Biochemist: How does the starting design, an 85-residue minibinder, sit on its target, the archaeal large ribosomal subunit protein uL30?

Target: MKMTAFIVIRVRATVGVRGDIQETMKLVGLNRPNHAVVLPESDSYRGMLQKMKDYVTWGEADEETLAAMISARGKIVGDYAVTDDYIKEKTEFGSIADLSKAIIAGEYKVRDVEGMKPVFRLHPPVKGFEGNKHSFKEGGALGYRGEAINDLVKRMI

Starting binder: DKLLDDFMFFFEDYGFDKIDEFVEDHFKISKKEHEKLYNDFIKEFKKFFDKESKKYSKIPKEEREYLKEYLLYSLKEAYEEAKSQ

Co-folded model of the target and the binder:
Amino acid sequence: MKMTAFIVIRVRATVGVRGDIQETMKLVGLNRPNHAVVLPESDSYRGMLQKMKDYVTWGEADEETLAAMISARGKIVGDYAVTDDYIKEKTEFGSIADLSKAIIAGEYKVRDVEGMKPVFRLHPPVKGFEGNKHSFKEGGALGYRGEAINDLVKRMI
Amino acid sequence: DKLLDDFMFFFEDYGFDKIDEFVEDHFKISKKEHEKLYNDFIKEFKKFFDKESKKYSKIPKEEREYLKEYLLYSLKEAYEEAKSQ
């Protein structure tokens, strides 16, 4: 079975979010637009993503993009950057790149890194989102976008 | 860049806190008053942003304006969603 991890980015801040959808976003840590989390692939998380689909966008992370996001936007307690030295100190991995491989393989989670914040605060995307009231399939920004999530992340780091 | 992060995070926190306040406040008033609430929030946001962004003059003006317009757009979307309910 091919293992993967999702990068999930909150797009919409809008009024009228149903309570169960809002609780789901809060549970995964998506409390503000442009915040991102990394979720392991599972039936439970796929269900949560479907509940949130009109407010978030997500897709399968590649190793290069996940490593770049952690390097550029990752924070530890005290709002210091995540570095290769920190990863060597706190985990069995020698670098952010090696950590990213393990996360994508489903062998490790962002929350497993002691002191690392599980939510990434990204910049608003260069040239904006495609349209925040329509799905990605329809030419907008919302919902599943597959590998295109990696291009979006690069516009936000 | 620490300066860019400080700028972005400060105004994002302010801006989305204001959007959250707008969302909460609109449930407390009639739909007739939603436009006034929105206009008041826009005026307050612009005044605050313009005043405080002067402290970040080393950030290029285009980047400061981009964040300002992004947050204003986010508030406009919240207003339009509230109006549709």
């Amino acid at each position: 079975m091919k293992m993967t991890a999702f990068i999930v980015i909150r797009v919409r801040a809008t009024v009228g979010v149903r309570g169960d959808i809002q609780e789901t976003m809060k549970l995964v840590g998506l409390n503000r637009p442009n915040h991102a989390v990394v979720l392991p692939e599972s039936d439970s998380y796929r269900g949560m993503l479907q509940k949130m689909k009109d407010y978030v966008t997500w897709g399968e992370a590649d190793e290069e993009t996940l490593a770049a996001m952690i390097s550029a936007r990752g924070k530890i307690v005290g709002d210091y950057a995540v570095t290769d030295d920190y990863i060597k100190e706190k985990t069995e991995f020698g670098s952010i790149a090696d950590l990213s491989k393990a996360i994508i393989a489903g062998e490790y989670k962002v929350r497993d890194v002691e002191g690392m914040k599980p939510v990434f605060r990204l910049h608003p995307p260069v040239k904006g989102f495609e349209g925040n009231k329509h799905s990605f399939k329809e030419g907008g920004a919302l919902g599943y976008r597959g590998e295109a999530i990696n291009d979006l992340v690069k516009r936000m780091i | 860049d620490k300066l860019l992060d400080d700028f972005m995070f400060f105004f994002e926190d302010y801006g989305f806190d204001k959007i959250d306040e707008f969302v909460e406040d609109h449930f407390k008033i009639s739909k007739k008053e939603h436009e006034k609430l929105y206009n008041d929030f826009i005026k307050e946001f612009k005044k605050f942003f313009d005043k405080e962004s002067k402290k970040y003059s080393k950030i290029p003006k285009e980047e400061r304006e981009y964040l300002k317009e992004y947050l204003l757009y986010s508030l406009k979307e919240a207003y339009e969603e509230a109006k549709s309910q």

Structural biologist: The structures and binding outcomes here are all computed, with no experiments behind them. The binder uses its first and third helices. On helix 1, Asp5 forms salt bridges with target Arg73 and Lys75, Glu12 and Asp13 with target Arg121, and Asp17 and Asp20 with target Arg32. Nonpolar side chains pack between these pairs. On helix 3, Tyr66 and Tyr70 rest against target Pro124, while Glu81 pairs with target Arg12.

Biochemist: Is binding enhanced in the Asp13→Ala, Leu67→Val mutant?

Structural biologist: No, it is predicted to be greatly diminished. Alanine cannot keep Asp13's salt bridge to target Arg121, whereas binder Leu67 only grazes target Pro124. The lost charge is a plausible cause, but the mutations come together and the mutant has no reliable pose.

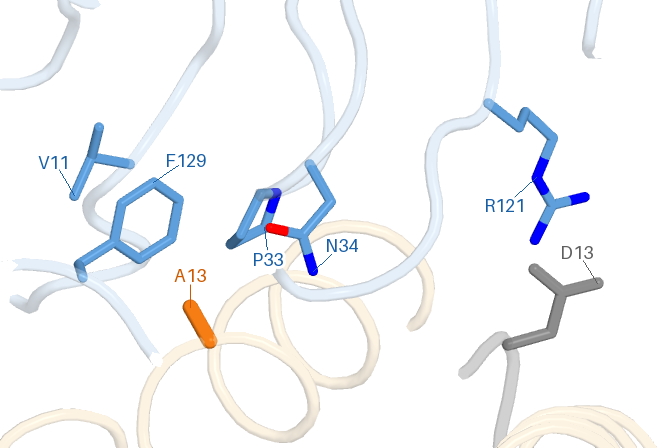
Asp13→Ala overlaid on the earlier pose, with the old side chain gray, the new one orange and target residues, including Arg121, blue. The close-ups each come from a single predicted structure, whose polar contacts are dashed; the discussion ignores those that don't recur across predictions.

Biochemist: What would you expect from Tyr70→Val with Glu77→Asn?

Structural biologist: Expect much weaker binding, with no dependable pose. Binder Tyr70 hydrogen-bonds to target Asn34 and lies against Pro124, and valine has neither its hydroxyl nor its reach. Binder Glu77 makes only marginal contact, so I suspect the tyrosine more.

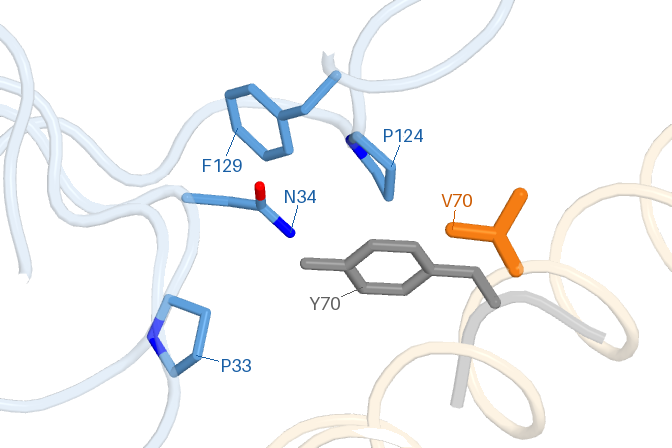
Tyr70→Val beside target Asn34 and Pro124.

Biochemist: Should Asp5→Glu with His26→Arg be avoided?

Structural biologist: Not necessarily; the pair is predicted to be neutral. Glutamate keeps the salt bridges to target Arg73 and Lys75, suggesting either acid serves. Binder position 26 loses its faint touch on target Val15, and binder Leu4 slips off target His123. The starting sequence remains the working design.

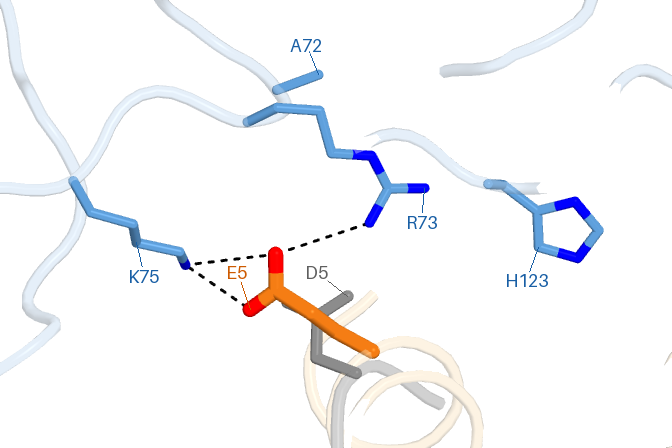
Asp5→Glu with target Arg73, Lys75 and His123.

Biochemist: Might the Glu80→Trp mutant be expected to bind more poorly?

Structural biologist: Yes, far poorer binding is expected. Binder Glu80 has no stable target contact, and the mutant cannot be placed reliably, so the contacts don't explain the drop.

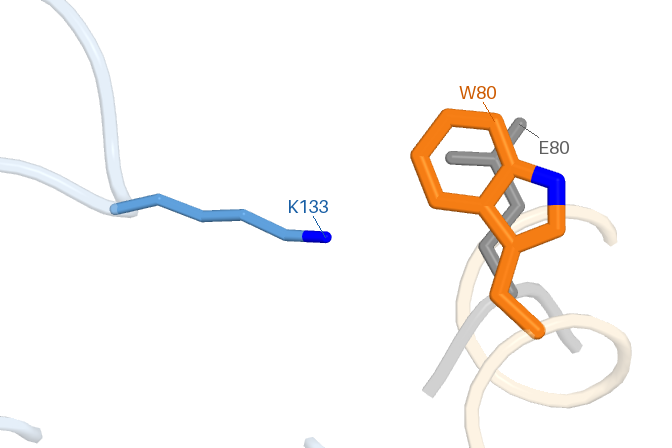
Glu80→Trp overlaid on the earlier pose, near target Lys133.

Biochemist: I'm deciding whether to order Asp20→Tyr with Glu77→Asn. Does it bind better or worse than the working design?

Structural biologist: Worse; predicted binding drops, and the pose is uncertain. Tyrosine removes the charge that pairs with target Arg32. However, both mutants carrying Glu77→Asn fare badly, so I can't blame position 20 alone.

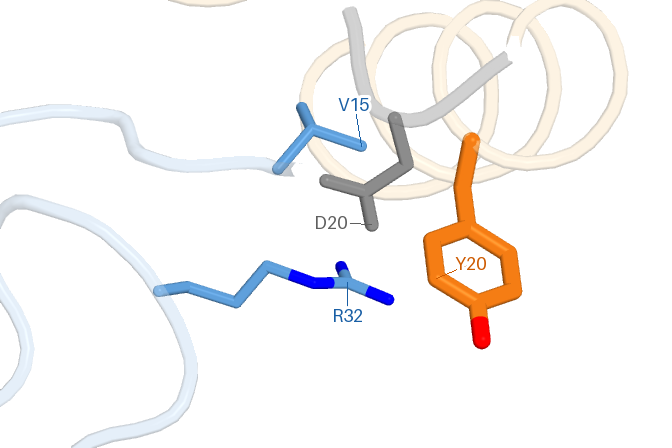
Asp20→Tyr near target Val15 and Arg32.

Biochemist: Does Asp5→Tyr with Tyr70→Glu enhance binding?

Structural biologist: No, modelled binding is sharply diminished, with no trustworthy placement. The binder gives up both the acid facing target Arg73 and Lys75 and the aromatic side chain meeting target Asn34 and Pro124. Either loss could be responsible.

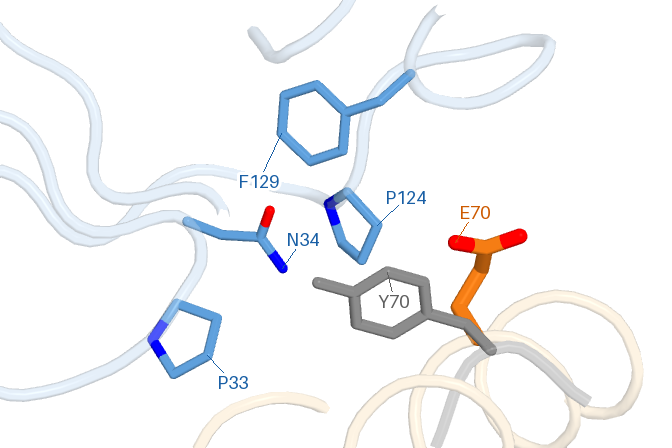
Tyr70→Glu among target Pro33, Asn34, Pro124 and Phe129.

Biochemist: What would you expect if Leu4→Tyr and Asp17→Met were applied?

Structural biologist: Weaker binding is the prediction. Binder Leu4 sits against target His123, and binder Asp17 pairs with target Arg32. Methionine cannot form that salt bridge and tyrosine may fit less well, though without a credible pose this is inference.

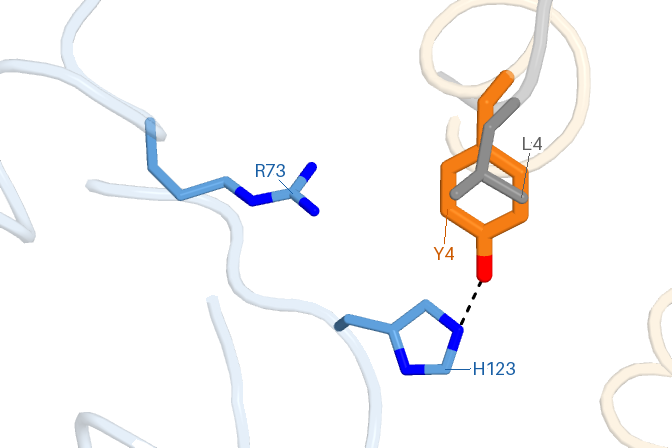
Leu4→Tyr near target Arg73 and His123.

Biochemist: Should Glu12→Met be avoided?

Structural biologist: No, it boosts predicted binding and enters the working design. Position 12 trades its salt bridge to target Arg121 for packing against target Pro124. Binder Asp5 gains a hydrogen bond to target His123 while losing target Lys75, and binder Phe9 also settles against that histidine. A flexible nonpolar chain probably suits the proline ring, and the acid may be dispensable because binder Asp13 already pairs with the same arginine.

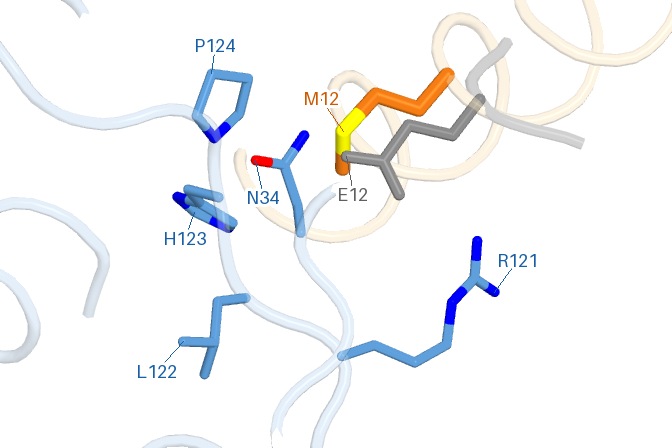
Glu12→Met beside target Arg121, His123 and Pro124.

Biochemist: Might Gln85→Tyr bind more poorly?

Structural biologist: No; predicted binding is similar. At the binder's tip, glutamine only brushes target Val15 and Gly16. Tyrosine hydrogen-bonds to that valine's backbone and lies against the glycine, while binder Phe27 also reaches the valine. These extra contacts bring no clear benefit, so glutamine stays.

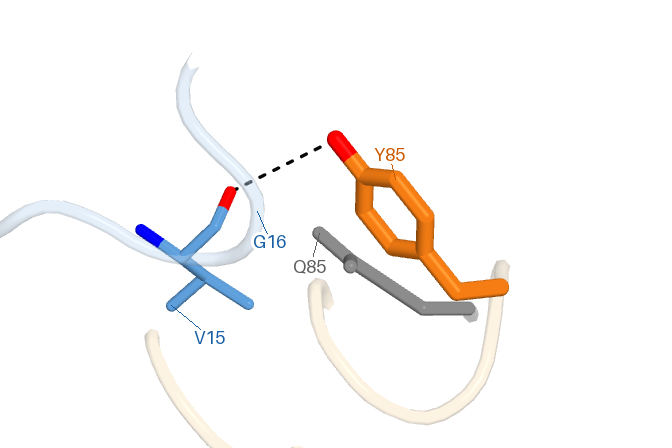
Gln85→Tyr with target Val15 and Gly16.

Biochemist: Suppose I order Ala78→Gly with Glu81→Ser. Is it better or worse than the working design?

Structural biologist: Neither, it is predicted to be about the same and isn't kept. Serine gives up Glu81's salt bridge to target Arg12 and its packing against target Val15. Glycine, like alanine, scarcely meets the target, while binder Tyr73 gains contact with target Asn132. The acid at 81 seems replaceable.

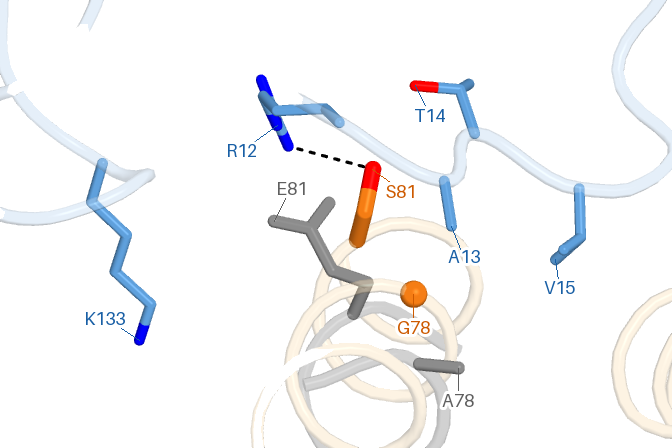
Glu81→Ser and Ala78→Gly facing target Arg12, Ala13, Thr14 and Val15.

Biochemist: Is binding enhanced by Ala78→Ile?

Structural biologist: No, the prediction is diminished binding. Isoleucine packs against target Ala13 and Val15, where alanine only skims the valine, but binder Glu81 loses its own contact with that valine. The larger side chain may crowd this patch.

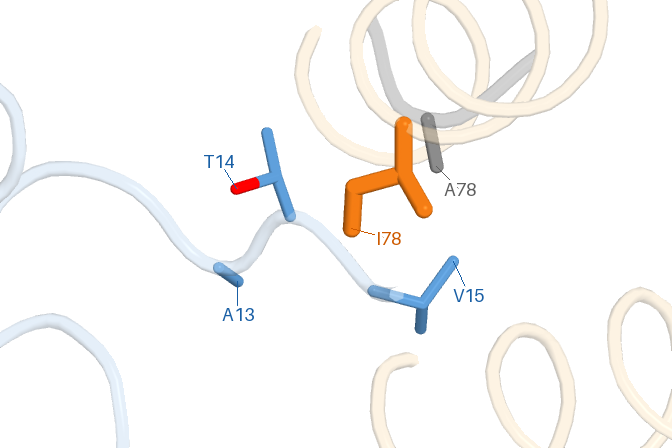
Ala78→Ile beside target Ala13, Thr14 and Val15.

Biochemist: What would you expect from Tyr73→Phe with Ala78→Val?

Structural biologist: Expect stronger binding, probably, and both join the working design. Binder Val78 nestles against target Ala13, and binder Phe27 gains target Val15. Phenylalanine at 73, like tyrosine, just grazes target Asn132. Valine may fill space without isoleucine's crowding, but its contribution can't be separated from the loss of the tyrosine hydroxyl.

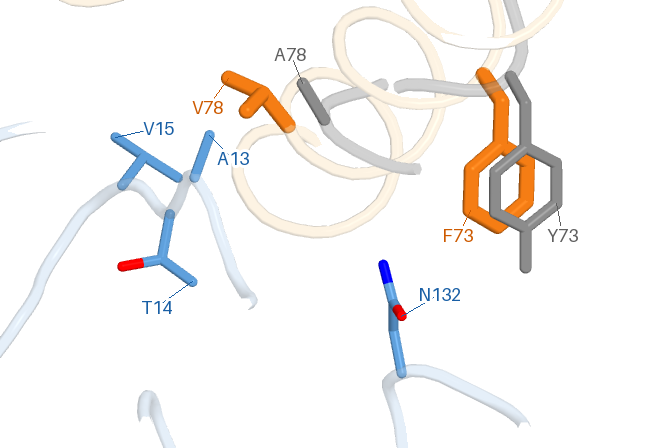
Ala78→Val and Tyr73→Phe with target Ala13, Val15 and Asn132.

Biochemist: Should Leu4→Tyr with Phe73→Ile be avoided?

Structural biologist: Yes, predicted binding drops steeply. Tyrosine keeps leucine's contact with target His123, while isoleucine loses the light touch on target Asn132. Binder Phe27 and Glu81 leave target Val15, although binder Val78 gains it. The helices may sit differently, and either mutation could be the cause.

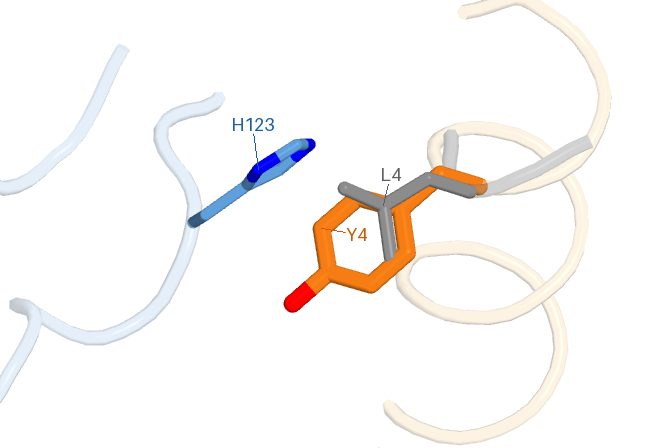
Leu4→Tyr next to target His123.

Biochemist: Might Leu4→Ala with Glu77→Asp be expected to bind more poorly?

Structural biologist: Yes, much poorer binding is expected. Aspartate keeps Glu77's hydrogen bond to target Asn132 and adds salt bridges to target Arg12 and Lys133, but alanine no longer reaches target His123. Binder Phe9 also loses that histidine, and binder Val23 and Phe27 lose target Val15. New packing by binder Met8, Met12 and Phe73 apparently fails to compensate, perhaps because helix 1 is less well seated at both ends.

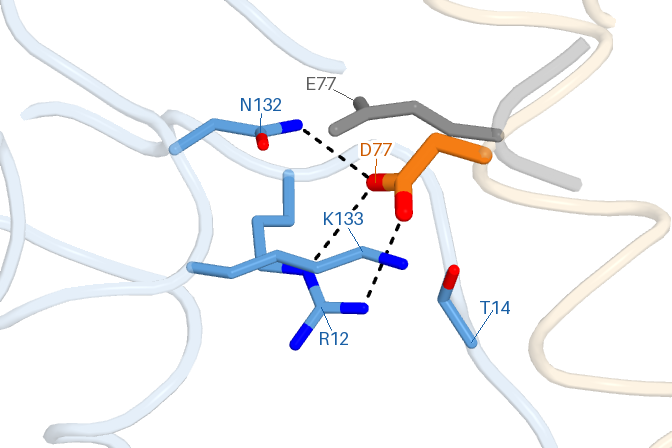
Glu77→Asp among target Arg12, Asn132 and Lys133.

Biochemist: I'm considering ordering Asp5→Leu with Phe9→Trp. Better or worse?

Structural biologist: Far worse; predicted binding drops, and no convincing pose emerges. Leucine cannot reproduce Asp5's salt bridge to target Arg73 or its hydrogen bond to target His123. Binder Phe9 fits against target Arg121, Leu122 and His123, where tryptophan might be too bulky.

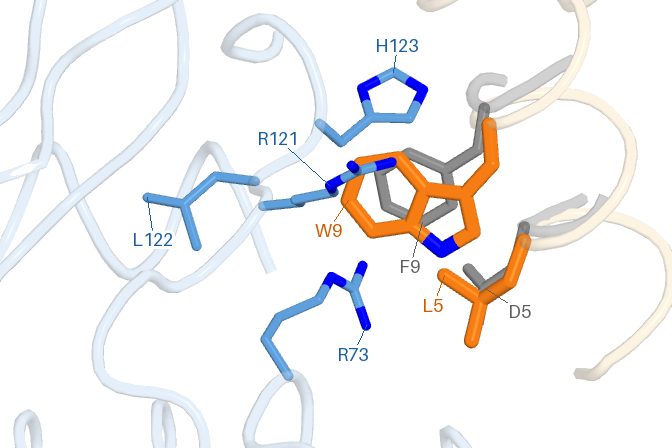
Phe9→Trp and Asp5→Leu near target Arg73, Arg121, Leu122 and His123.

Biochemist: Is binding enhanced by Glu65→Lys with Glu81→Arg?

Structural biologist: Yes, it is predicted to be enhanced, and both are carried forward. Arginine replaces the salt bridge to target Arg12 with a nearby like charge, yet packs against that residue, keeps contact with target Val15 and hydrogen-bonds to the backbone of target Ala13. Binder Glu77 swaps its hydrogen bond with target Asn132 for a salt bridge to target Arg12, which may ease the repulsion. Binder Val78 leaves target Ala13. Position 65 has no lasting target contact either way, though an indirect contribution remains possible.

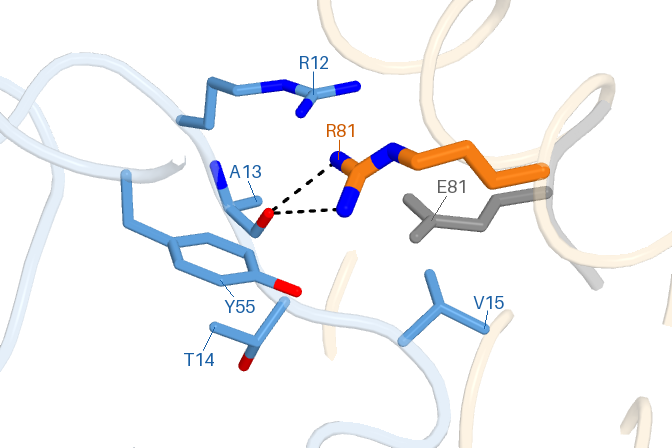
Glu81→Arg beside target Arg12, Ala13 and Val15.

Biochemist: What would you expect from Phe16→Met with Gln85→Asn?

Structural biologist: Expect far weaker binding, with an unresolved pose. Binder Phe16 lies against target Arg32 and Pro33, and methionine lacks its flat ring. Binder Gln85 by now hydrogen-bonds to the backbone of target Val15, which the shorter asparagine might not reach. Either could matter.

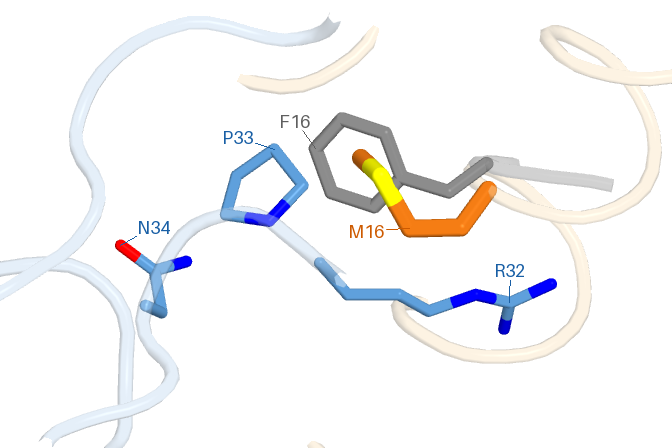
Phe16→Met with target Arg32, Pro33 and Asn34.

Biochemist: Which design comes out best overall?

Structural biologist: The one carrying Glu12→Met, Glu65→Lys, Tyr73→Phe, Ala78→Val and Glu81→Arg. It is predicted to bind far better than the start, with a confidently modelled interface.

Final binder: DKLLDDFMFFFMDYGFDKIDEFVEDHFKISKKEHEKLYNDFIKEFKKFFDKESKKYSKIPKEERKYLKEYLLFSLKEVYERAKSQ

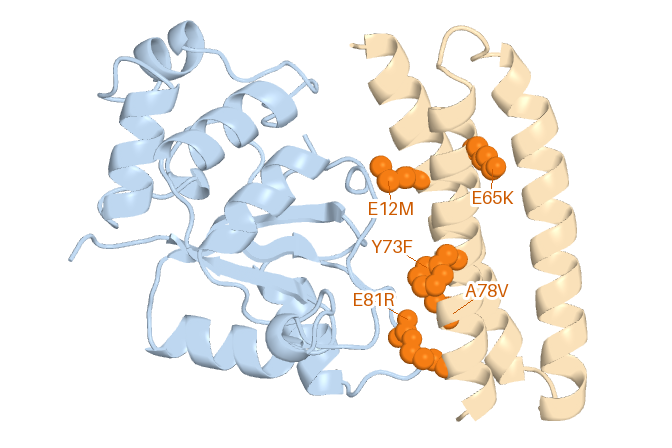
The final complex, with the target pale blue, the binder pale orange and side chains that differ from the start as orange spheres.

Biochemist: So what does this target want from a binder?

Structural biologist: The predictions favor acids at binder positions 5, 13, 17 and 20, facing target Arg73, Arg121 and Arg32, and at 77, facing target Arg12. They also favor nonpolar packing: binder Leu4, Met8 and Phe9 around target His123, binder Phe16 against target Arg32 and Pro33, and binder Met12, Tyr66 and Tyr70 around target Pro124, with the tyrosines adding hydrogen bonds. Methionine at 12 is the only gain traced to a single mutation.

Near target Val15, they favor modest nonpolar side chains such as binder Val23 and Val78, alongside long polar ones such as binder Arg81 and Gln85 that reach the target's backbone.

They argue against isoleucine at 78 and tryptophan at 80. Less certainly, since the evidence comes from paired mutations, they disfavor removing helix 1's remaining interface acids, shortening binder Glu77, putting isoleucine at 73, or replacing binder Leu4, Phe9, Phe16 or Tyr70.